# Side-chain swaps in a minibinder against the resolvase RusA

The surface covered by this binder combined a helix bearing exposed aromatic and aliphatic side chains, neighbouring strands with a hydrophobic patch, and a rim of largely polar and charged loops. It belonged to the crossover junction endodeoxyribonuclease RusA from Pasteurellaceae. The binder had 75 residues and met the target with two helices and the loop between them. All structures and effects on binding were computed rather than measured, and may be mistaken.

Target sequence: MVELILPYPPSVNDYWRWVSKTRRVVCKRGKDYQWATFLATRNKPKFGGQVEIECDVYFPDNRDRDLDNLGKCILDSLVYSKVIVDDSRKYVKKLTFEDKGNQKGGAVIVRIKERLNVN

Starting binder sequence: SNAEEIEESLRIIAIALSELRNLREFVVRKVRNGNGSDDPDEDPLNVELVVAHVRSLLRLIIHHIRRIIRRLRQQ

Backbone model:
Amino acid sequence: MVELILPYPPSVNDYWRWVSKTRRVVCKRGKDYQWATFLATRNKPKFGGQVEIECDVYFPDNRDRDLDNLGKCILDSLVYSKVIVDDSRKYVKKLTFEDKGNQKGGAVIVRIKERLNVN
Amino acid sequence: SNAEEIEESLRIIAIALSELRNLREFVVRKVRNGNGSDDPDEDPLNVELVVAHVRSLLRLIIHHIRRIIRRLRQQ
């Protein structure tokens, strides 16, 4: 099991920008988030198989925010840093988010473990 | 339980301290070697993001110290 702390991610619209109907690029804030994830994970184990991921979310403010949009940015940055192989259902078998309340600046605690065979 | 919450908070503090050490080592290396092309696998130093991440880690540590104190007072 690996535990790490990431900054609160940018929104999907701040992470990516669409350049056509089918193509998007990573914006500056998205590249900055990928860099922060790389730093947090550079000396941690990488997973080549199926994983379960749990996220504890400390929100930066009281604004109404979508938890699933957090997942897109967090998972993309983990794939970019090669911590996990891919964020598809082939590899991410469980993804949870828990609201931990507010903290100025925000934070996300990410726990990643190898999937055990659970029938 | 209070004991389980205290143990969780201690673990989170330990992770945050470990990440601060990793950031320190990264910053020292970049300052010593200069910001740029000394390692093609690493991005250049982004001071603003390092500072923001350090602040977030410190705030998380303080949050969990306060939680530990609260739970100890409830015992």

Each candidate was made from the running best, initially the starting binder, and compared with it. Every swap was in the binder.

## Valine in place of Ala16

Ala16, in the first helix, only grazed the target's Ile5. With valine there, predicted affinity was essentially unchanged, and the swap was not kept. Valine rested against Ile5, and binder Leu60 gained contact with target Ala107, but the extra packing brought no evident benefit.

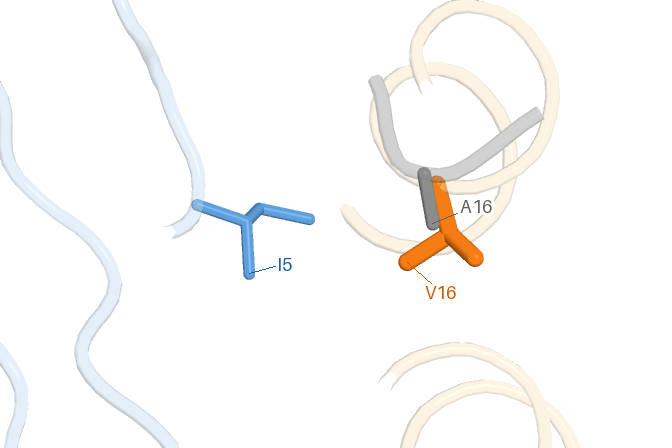
Valine (orange) in place of Ala16 (gray), with the target's Ile5 in blue. The close-ups each come from a single predicted structure, whose polar contacts are dashed; the description keeps to bonds found in a majority of the models.

## Tyrosine in place of Ile15, methionine in place of Asn46, glutamate in place of Arg59

Ile15 in the first helix lay against target Glu3 and Ile5. Asn46 in the loop hydrogen-bonded to target Asp32 and touched Trp35, while Arg59 in the second helix met target Gln103 and Lys104. The candidate was inferior by the score and was set aside. It could not be placed reliably on the target, so no particular contact could be blamed.

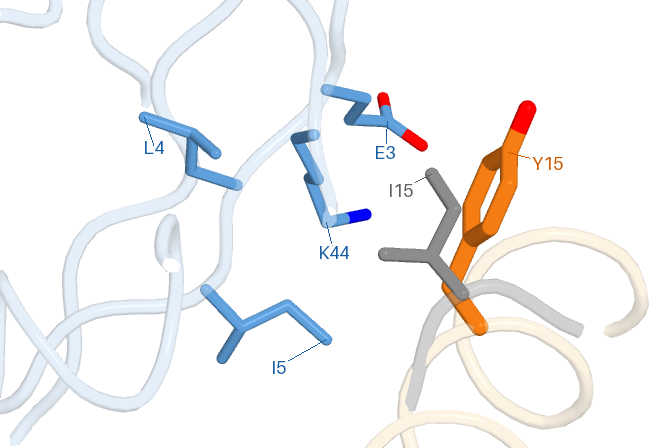
Tyrosine in place of Ile15, with target Glu3, Leu4, Ile5 and Lys44.

## Histidine in place of Asn22, aspartate in place of His53, phenylalanine in place of His64

Asn22 in the first helix hydrogen-bonded to target Asn43. In the second, His53 touched target Pro7 and His64 hydrogen-bonded to target Tyr58. The predicted effect was neutral, and the running best stood. His22 kept the bond to Asn43, Phe64 packed against Tyr58, and Asp53 merely brushed target Leu39. Gains and losses elsewhere along the second helix may have cancelled.

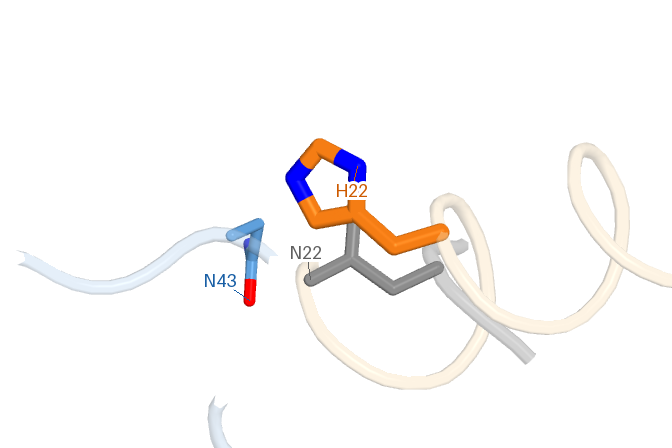
Histidine in place of Asn22, beside target Asn43.

## Arginine in place of Leu49

Leu49, early in the second helix, sat against target Asp32 and Trp35. The arginine candidate was about level by the score and was not adopted. It kept both contacts and added a salt bridge to Asp32, whose value was perhaps offset by the cost of drawing charged groups out of water.

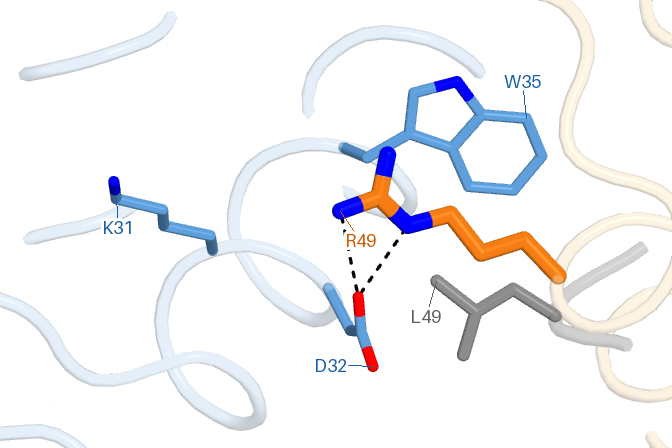
Arginine in place of Leu49, with target Lys31, Asp32 and Trp35.

## Alanine in place of Ile12, glutamate in place of Ile15, lysine in place of Leu23

Along the first helix, Ile12 covered target Ile109, Ile15 met target Glu3 and Ile5, and Leu23 just reached target Leu39. Predicted affinity fell sharply, and the swaps were dropped. No dependable binding arrangement emerged. Removing three large hydrophobic side chains while bringing a negative charge near Glu3 plausibly spoiled this face of the helix.

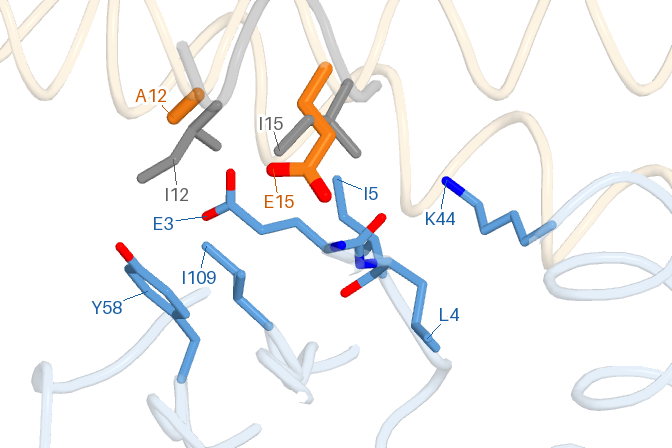
Glutamate in place of Ile15 and alanine in place of Ile12, laid onto the earlier design's pose, with target Glu3, Ile5, Tyr58 and Ile109.

## Lysine in place of Glu8, valine in place of Leu23, asparagine in place of Arg29

Two of these first-helix residues faced like charges, Glu8 near target Asp56 and Arg29 near target Arg42, while Leu23 skimmed target Leu39. Predicted affinity held steady, leaving the running best as it was. Val23 settled against Leu39, and neither Lys8 nor Asn29 found a lasting partner. The apparent repulsions had probably cost little.

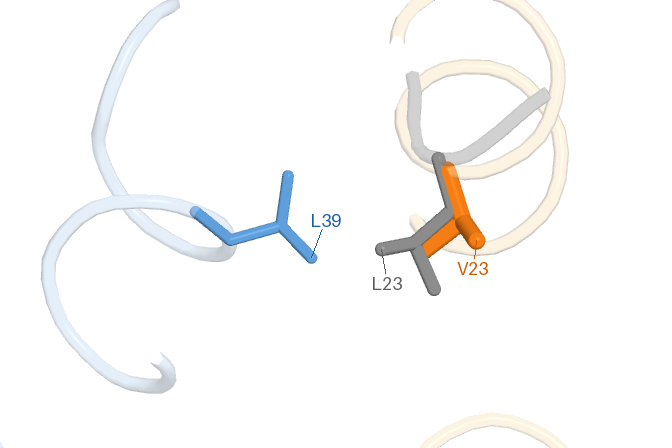
Valine in place of Leu23, beside target Leu39.

## Tyrosine in place of His53

His53, in the second helix, rested on target Pro7. The predicted effect was positive, and this candidate became the running best. Tyrosine retained Pro7, extended to target Leu39 and Ala40, and hydrogen-bonded to the backbone of target Ile5. Its longer side chain seemed to span the site, with the ring against the target's helix and the hydroxyl at the strand.

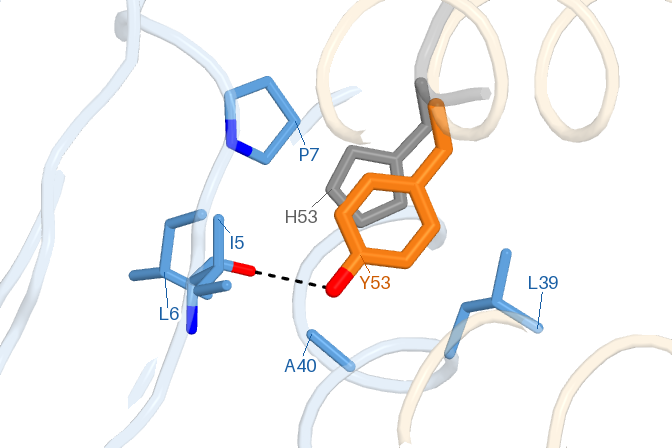
Tyrosine in place of His53, among target Ile5, Leu6, Pro7, Leu39 and Ala40.

## Tryptophan in place of Leu57

Leu57, one helical turn beyond binder Tyr53, contacted target Ile5. Predicted affinity fell with tryptophan, so leucine stayed. The indole still touched Ile5, but Tyr53 lost its contact with target Ala40 and exchanged its backbone hydrogen bond to Ile5 for one to target Asp32. The bulky ring had probably pushed its neighbour out of position.

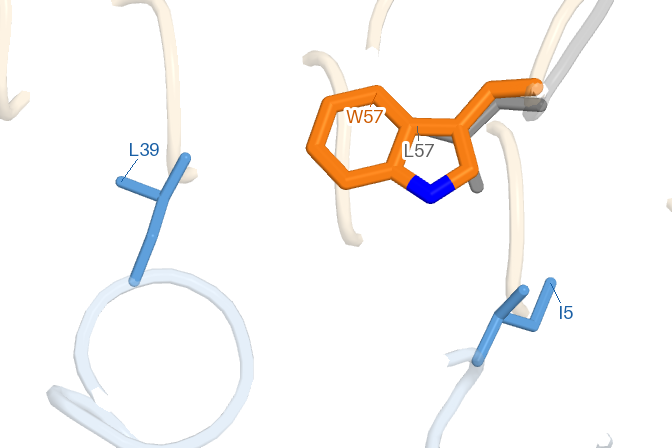
Tryptophan in place of Leu57, with target Ile5 and Leu39.

## Aspartate in place of Asn46

In the running best, loop residue Asn46 leaned on target Trp35. This swap had a negative predicted effect and was discarded. Aspartate preserved that contact, although binder Asn22 lost a backbone hydrogen bond with target Arg42. A new negative charge in the vicinity of target Asp32 may have been unfavourable, but the contacts did not establish this.

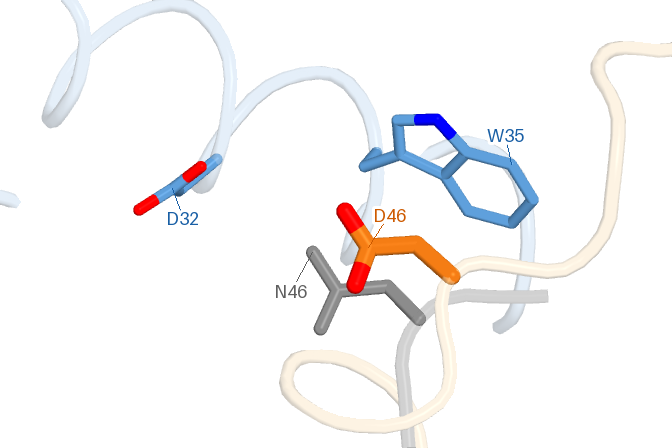
Aspartate in place of Asn46, with target Asp32 and Trp35.

## Valine in place of Ile12

Ile12 in the first helix lay over target Ile109. By the score there was little to choose between the two residues, and isoleucine remained. Valine still reached Ile109, suggesting that a slightly shorter branched side chain sufficed.

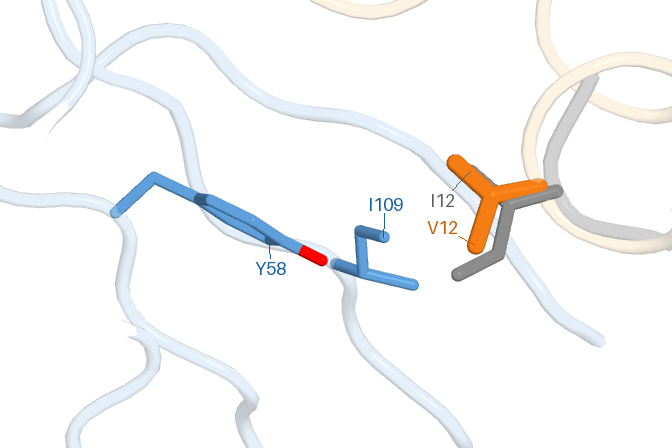
Valine in place of Ile12, with target Tyr58 and Ile109.

## Tyrosine in place of Glu42

The binder's Glu42, in the loop, made only glancing contact with target Phe38. Predicted affinity hardly moved, and the swap was not carried forward. Tyrosine formed no persistent contact with the target, so its ring apparently had nothing to contribute there.

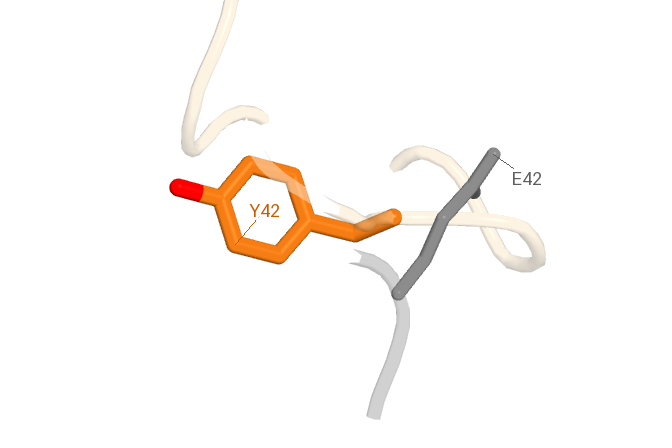
Tyrosine in place of Glu42, with the old binder laid onto the new pose and no target residue near enough to draw.

## Histidine in place of Arg11, tyrosine in place of Asn46, phenylalanine in place of Leu49

Arg11 in the first helix formed a salt bridge with target Glu3, close to target Arg111. Asn46 and Leu49 both touched target Trp35, and Leu49 also met target Asp32. The combination proved inferior by the score and was left behind. His11 and Tyr46 hydrogen-bonded to Glu3 and Trp35 respectively, while Phe49 traded Trp35 for target Ala36. The lost salt bridge or the rearranged packing could have outweighed the new bonds.

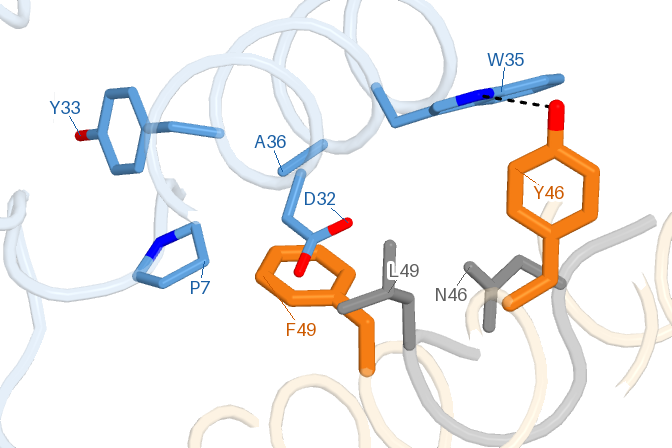
Phenylalanine in place of Leu49 and tyrosine in place of Asn46, with target Pro7, Asp32, Tyr33, Trp35 and Ala36.

## Leucine in place of Ile15

Ile15 in the first helix packed against Glu3 and Ile5 on a target strand. Predicted affinity rose, and leucine joined Tyr53 in the running best. Its partners were the same, so the contacts did not explain the gain. Leucine's greater preference for helices, or a closer fit from its different branching, may have helped.

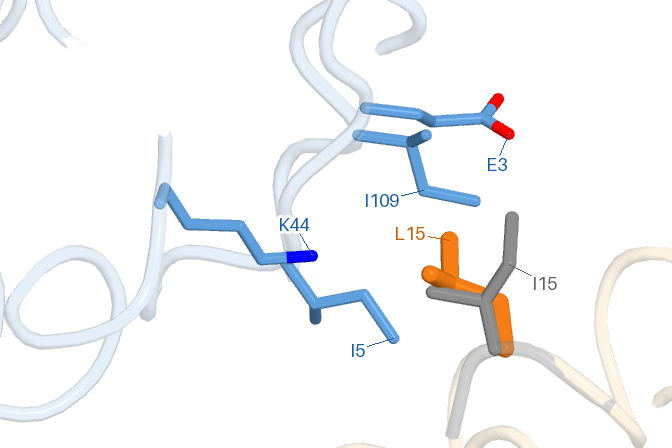
Leucine in place of Ile15, with target Glu3, Ile5, Lys44 and Ile109.

## Methionine in place of Ile12, glutamate in place of Asn22, tyrosine in place of Leu57

Ile12 and Leu57, one in each helix, covered target Ile109 and Ile5 respectively, and Asn22 shared a backbone hydrogen bond with target Arg42. The predicted effect was strongly negative, and none of the swaps was kept. Each new residue retained its predecessor's contact, but binder Tyr53 lost its bond to Ile5 and binder Leu60 left Ile109. Crowding at position 57, as suspected with tryptophan, was a possible contributor.

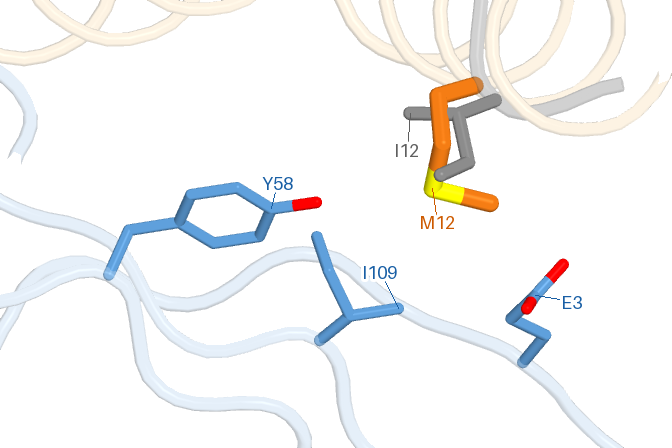
Methionine in place of Ile12, with target Glu3, Tyr58 and Ile109.

## Tryptophan in place of Leu15, glutamine in place of Arg59, threonine in place of Leu60

Leu15 touched target Glu3 and Ile5. In the second helix, Arg59 lay against target Lys104, and Leu60 nestled among target Ile5, Tyr58, Gln103 and Ile109. Far inferior by the score, this candidate was dropped. Trp15 added target Leu4 and Gln59 retained Lys104, but Thr60 made only a hydrogen bond to Gln103. Binder Tyr53 also lost its hold on target Ile5 and Pro7. Added bulk at 15 and reduced packing at 60 may both have unsettled the interface.

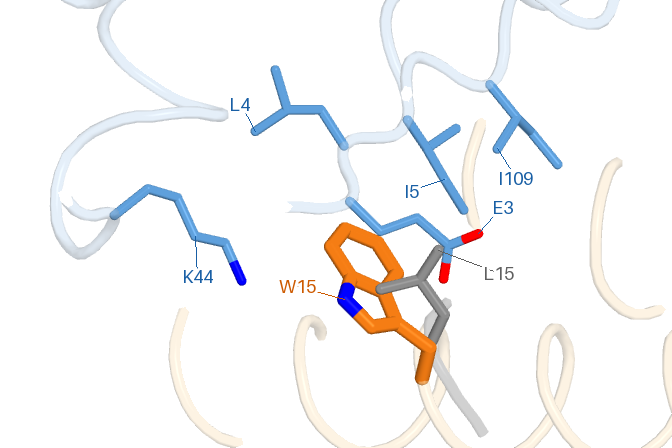
Tryptophan in place of Leu15, with target Glu3, Leu4, Ile5, Lys44 and Ile109.

## Arginine in place of Ala16, serine in place of Glu25, aspartate in place of His64

In the first helix, Ala16 lightly touched target Ile5 and Glu25 had no regular target partner. His64 in the second packed against target Tyr58 and hydrogen-bonded to it. There was a steep fall in predicted affinity, and the running best stood. The candidate's position on the target was uncertain. A long charged side chain beside Ile5, or loss of the ring against Tyr58, could have been responsible.

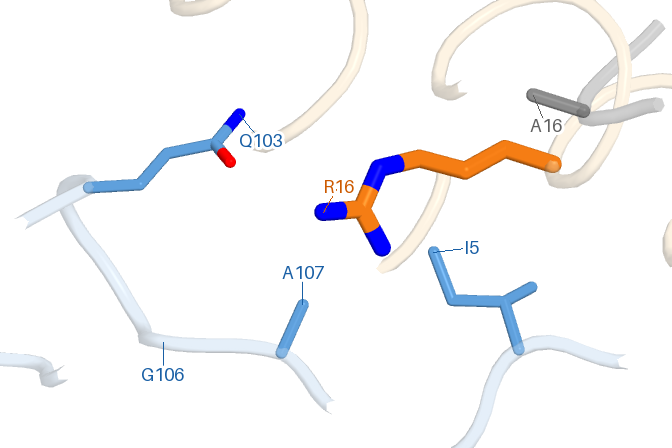
Arginine in place of Ala16, with target Ile5, Gln103, Gly106 and Ala107.

## Phenylalanine in place of Tyr53

Tyr53 hydrogen-bonded to the backbone of target Ile5 and contacted target Pro7, Leu39 and Ala40. Removing its hydroxyl had a negative predicted effect, so tyrosine was retained. Phenylalanine kept only Pro7. This suggested that the hydroxyl both supplied a bond and held the ring where it could pack against the target's helix.

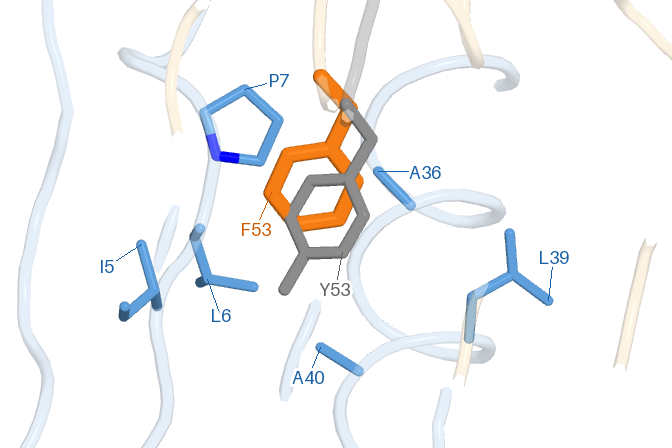
Phenylalanine in place of Tyr53, among target Ile5, Pro7, Leu39 and Ala40.

## Phenylalanine in place of Leu57

Leu57 in the second helix still sat on target Ile5. The phenylalanine candidate came out inferior by the score and was not kept. Its ring maintained that contact, and the only other change, binder Arg29 approaching target Arg42, offered no clear explanation. Together with the tryptophan and tyrosine candidates, it implied that leucine's shape suited this position better than an aromatic ring.

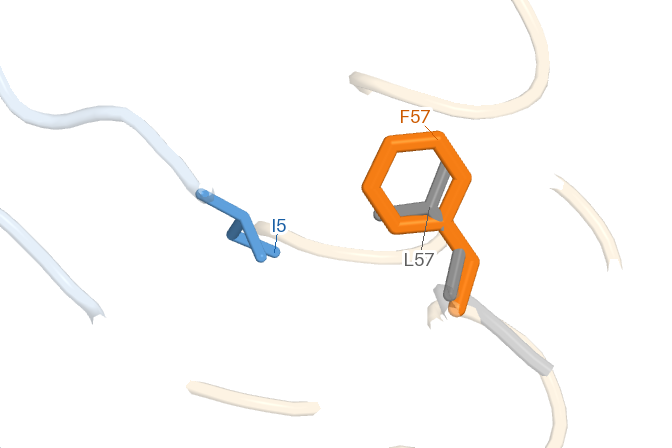
Phenylalanine in place of Leu57, beside target Ile5.

## Serine in place of Glu19, threonine in place of Leu23, proline in place of Asp43

In the first helix of the running best, Glu19 formed a salt bridge with target Lys44 and Leu23 rested on target Leu39. Asp43 in the loop scarcely reached target Trp35. Predicted affinity rose, and all three swaps were carried forward. Ser19 and Thr23 made only faint contacts, whereas Pro43 packed against target Trp35 and Phe38. Binder Asn22 gained hydrogen bonds to target Arg42 and the Leu39 backbone. Proline may have stiffened the loop while covering the aromatic rings, but no swap's share was isolated.

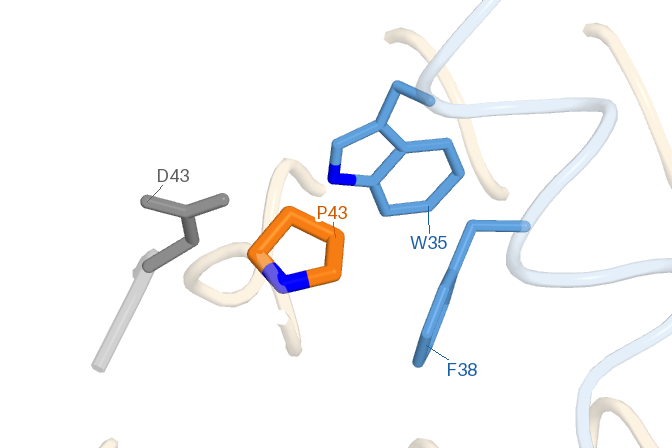
Proline in place of Asp43, with target Trp35 and Phe38.

## The final design and its target surface

The best design overall carried leucine in place of Ile15, serine in place of Glu19, threonine in place of Leu23, proline in place of Asp43 and tyrosine in place of His53. It was far superior to the start by the score, and its interface was predicted with confidence.

Final binder sequence: SNAEEIEESLRIIALALSSLRNTREFVVRKVRNGNGSDDPDEPPLNVELVVAYVRSLLRLIIHHIRRIIRRLRQQ

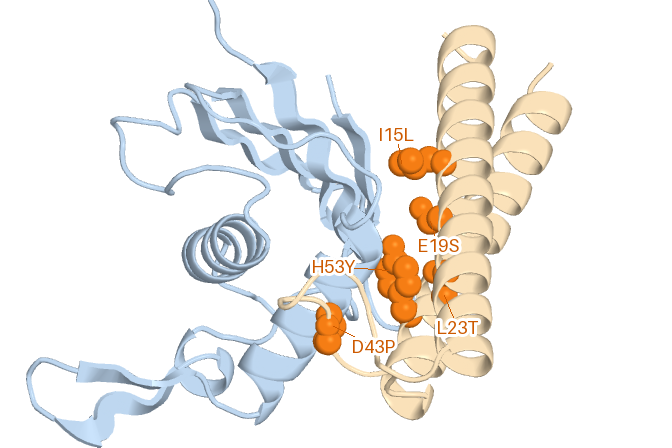
The whole final complex, with the target in pale blue, the binder in pale orange and the side chains that differ from the start as orange spheres.

Over the target's Ile5 and Ile109, the predictions favored medium-sized aliphatic side chains: leucine at binder positions 15, 57 and 60, and isoleucine or valine at 12. They favored tyrosine at 53, linking the target's strand backbone to Pro7 and Leu39. Around target Trp35, the preferred design placed Phe26, Pro43, a neutral Asn46, Leu49 and Val50. Its Arg11, Asn22 and His64 supplied polar contacts to target Glu3, Arg42 and Tyr58 respectively.

The predictions disfavored aromatic rings at binder position 57, aspartate at 46 and loss of the hydroxyl at 53. On the weaker evidence of combined swaps, they also argued against bulky or charged residues at 15 and 16 and a small polar residue at 60. Adding a peripheral salt bridge or relieving like charges made little difference; what the predictions favored was closely fitted hydrophobic packing around a tyrosine anchored to the target's backbone.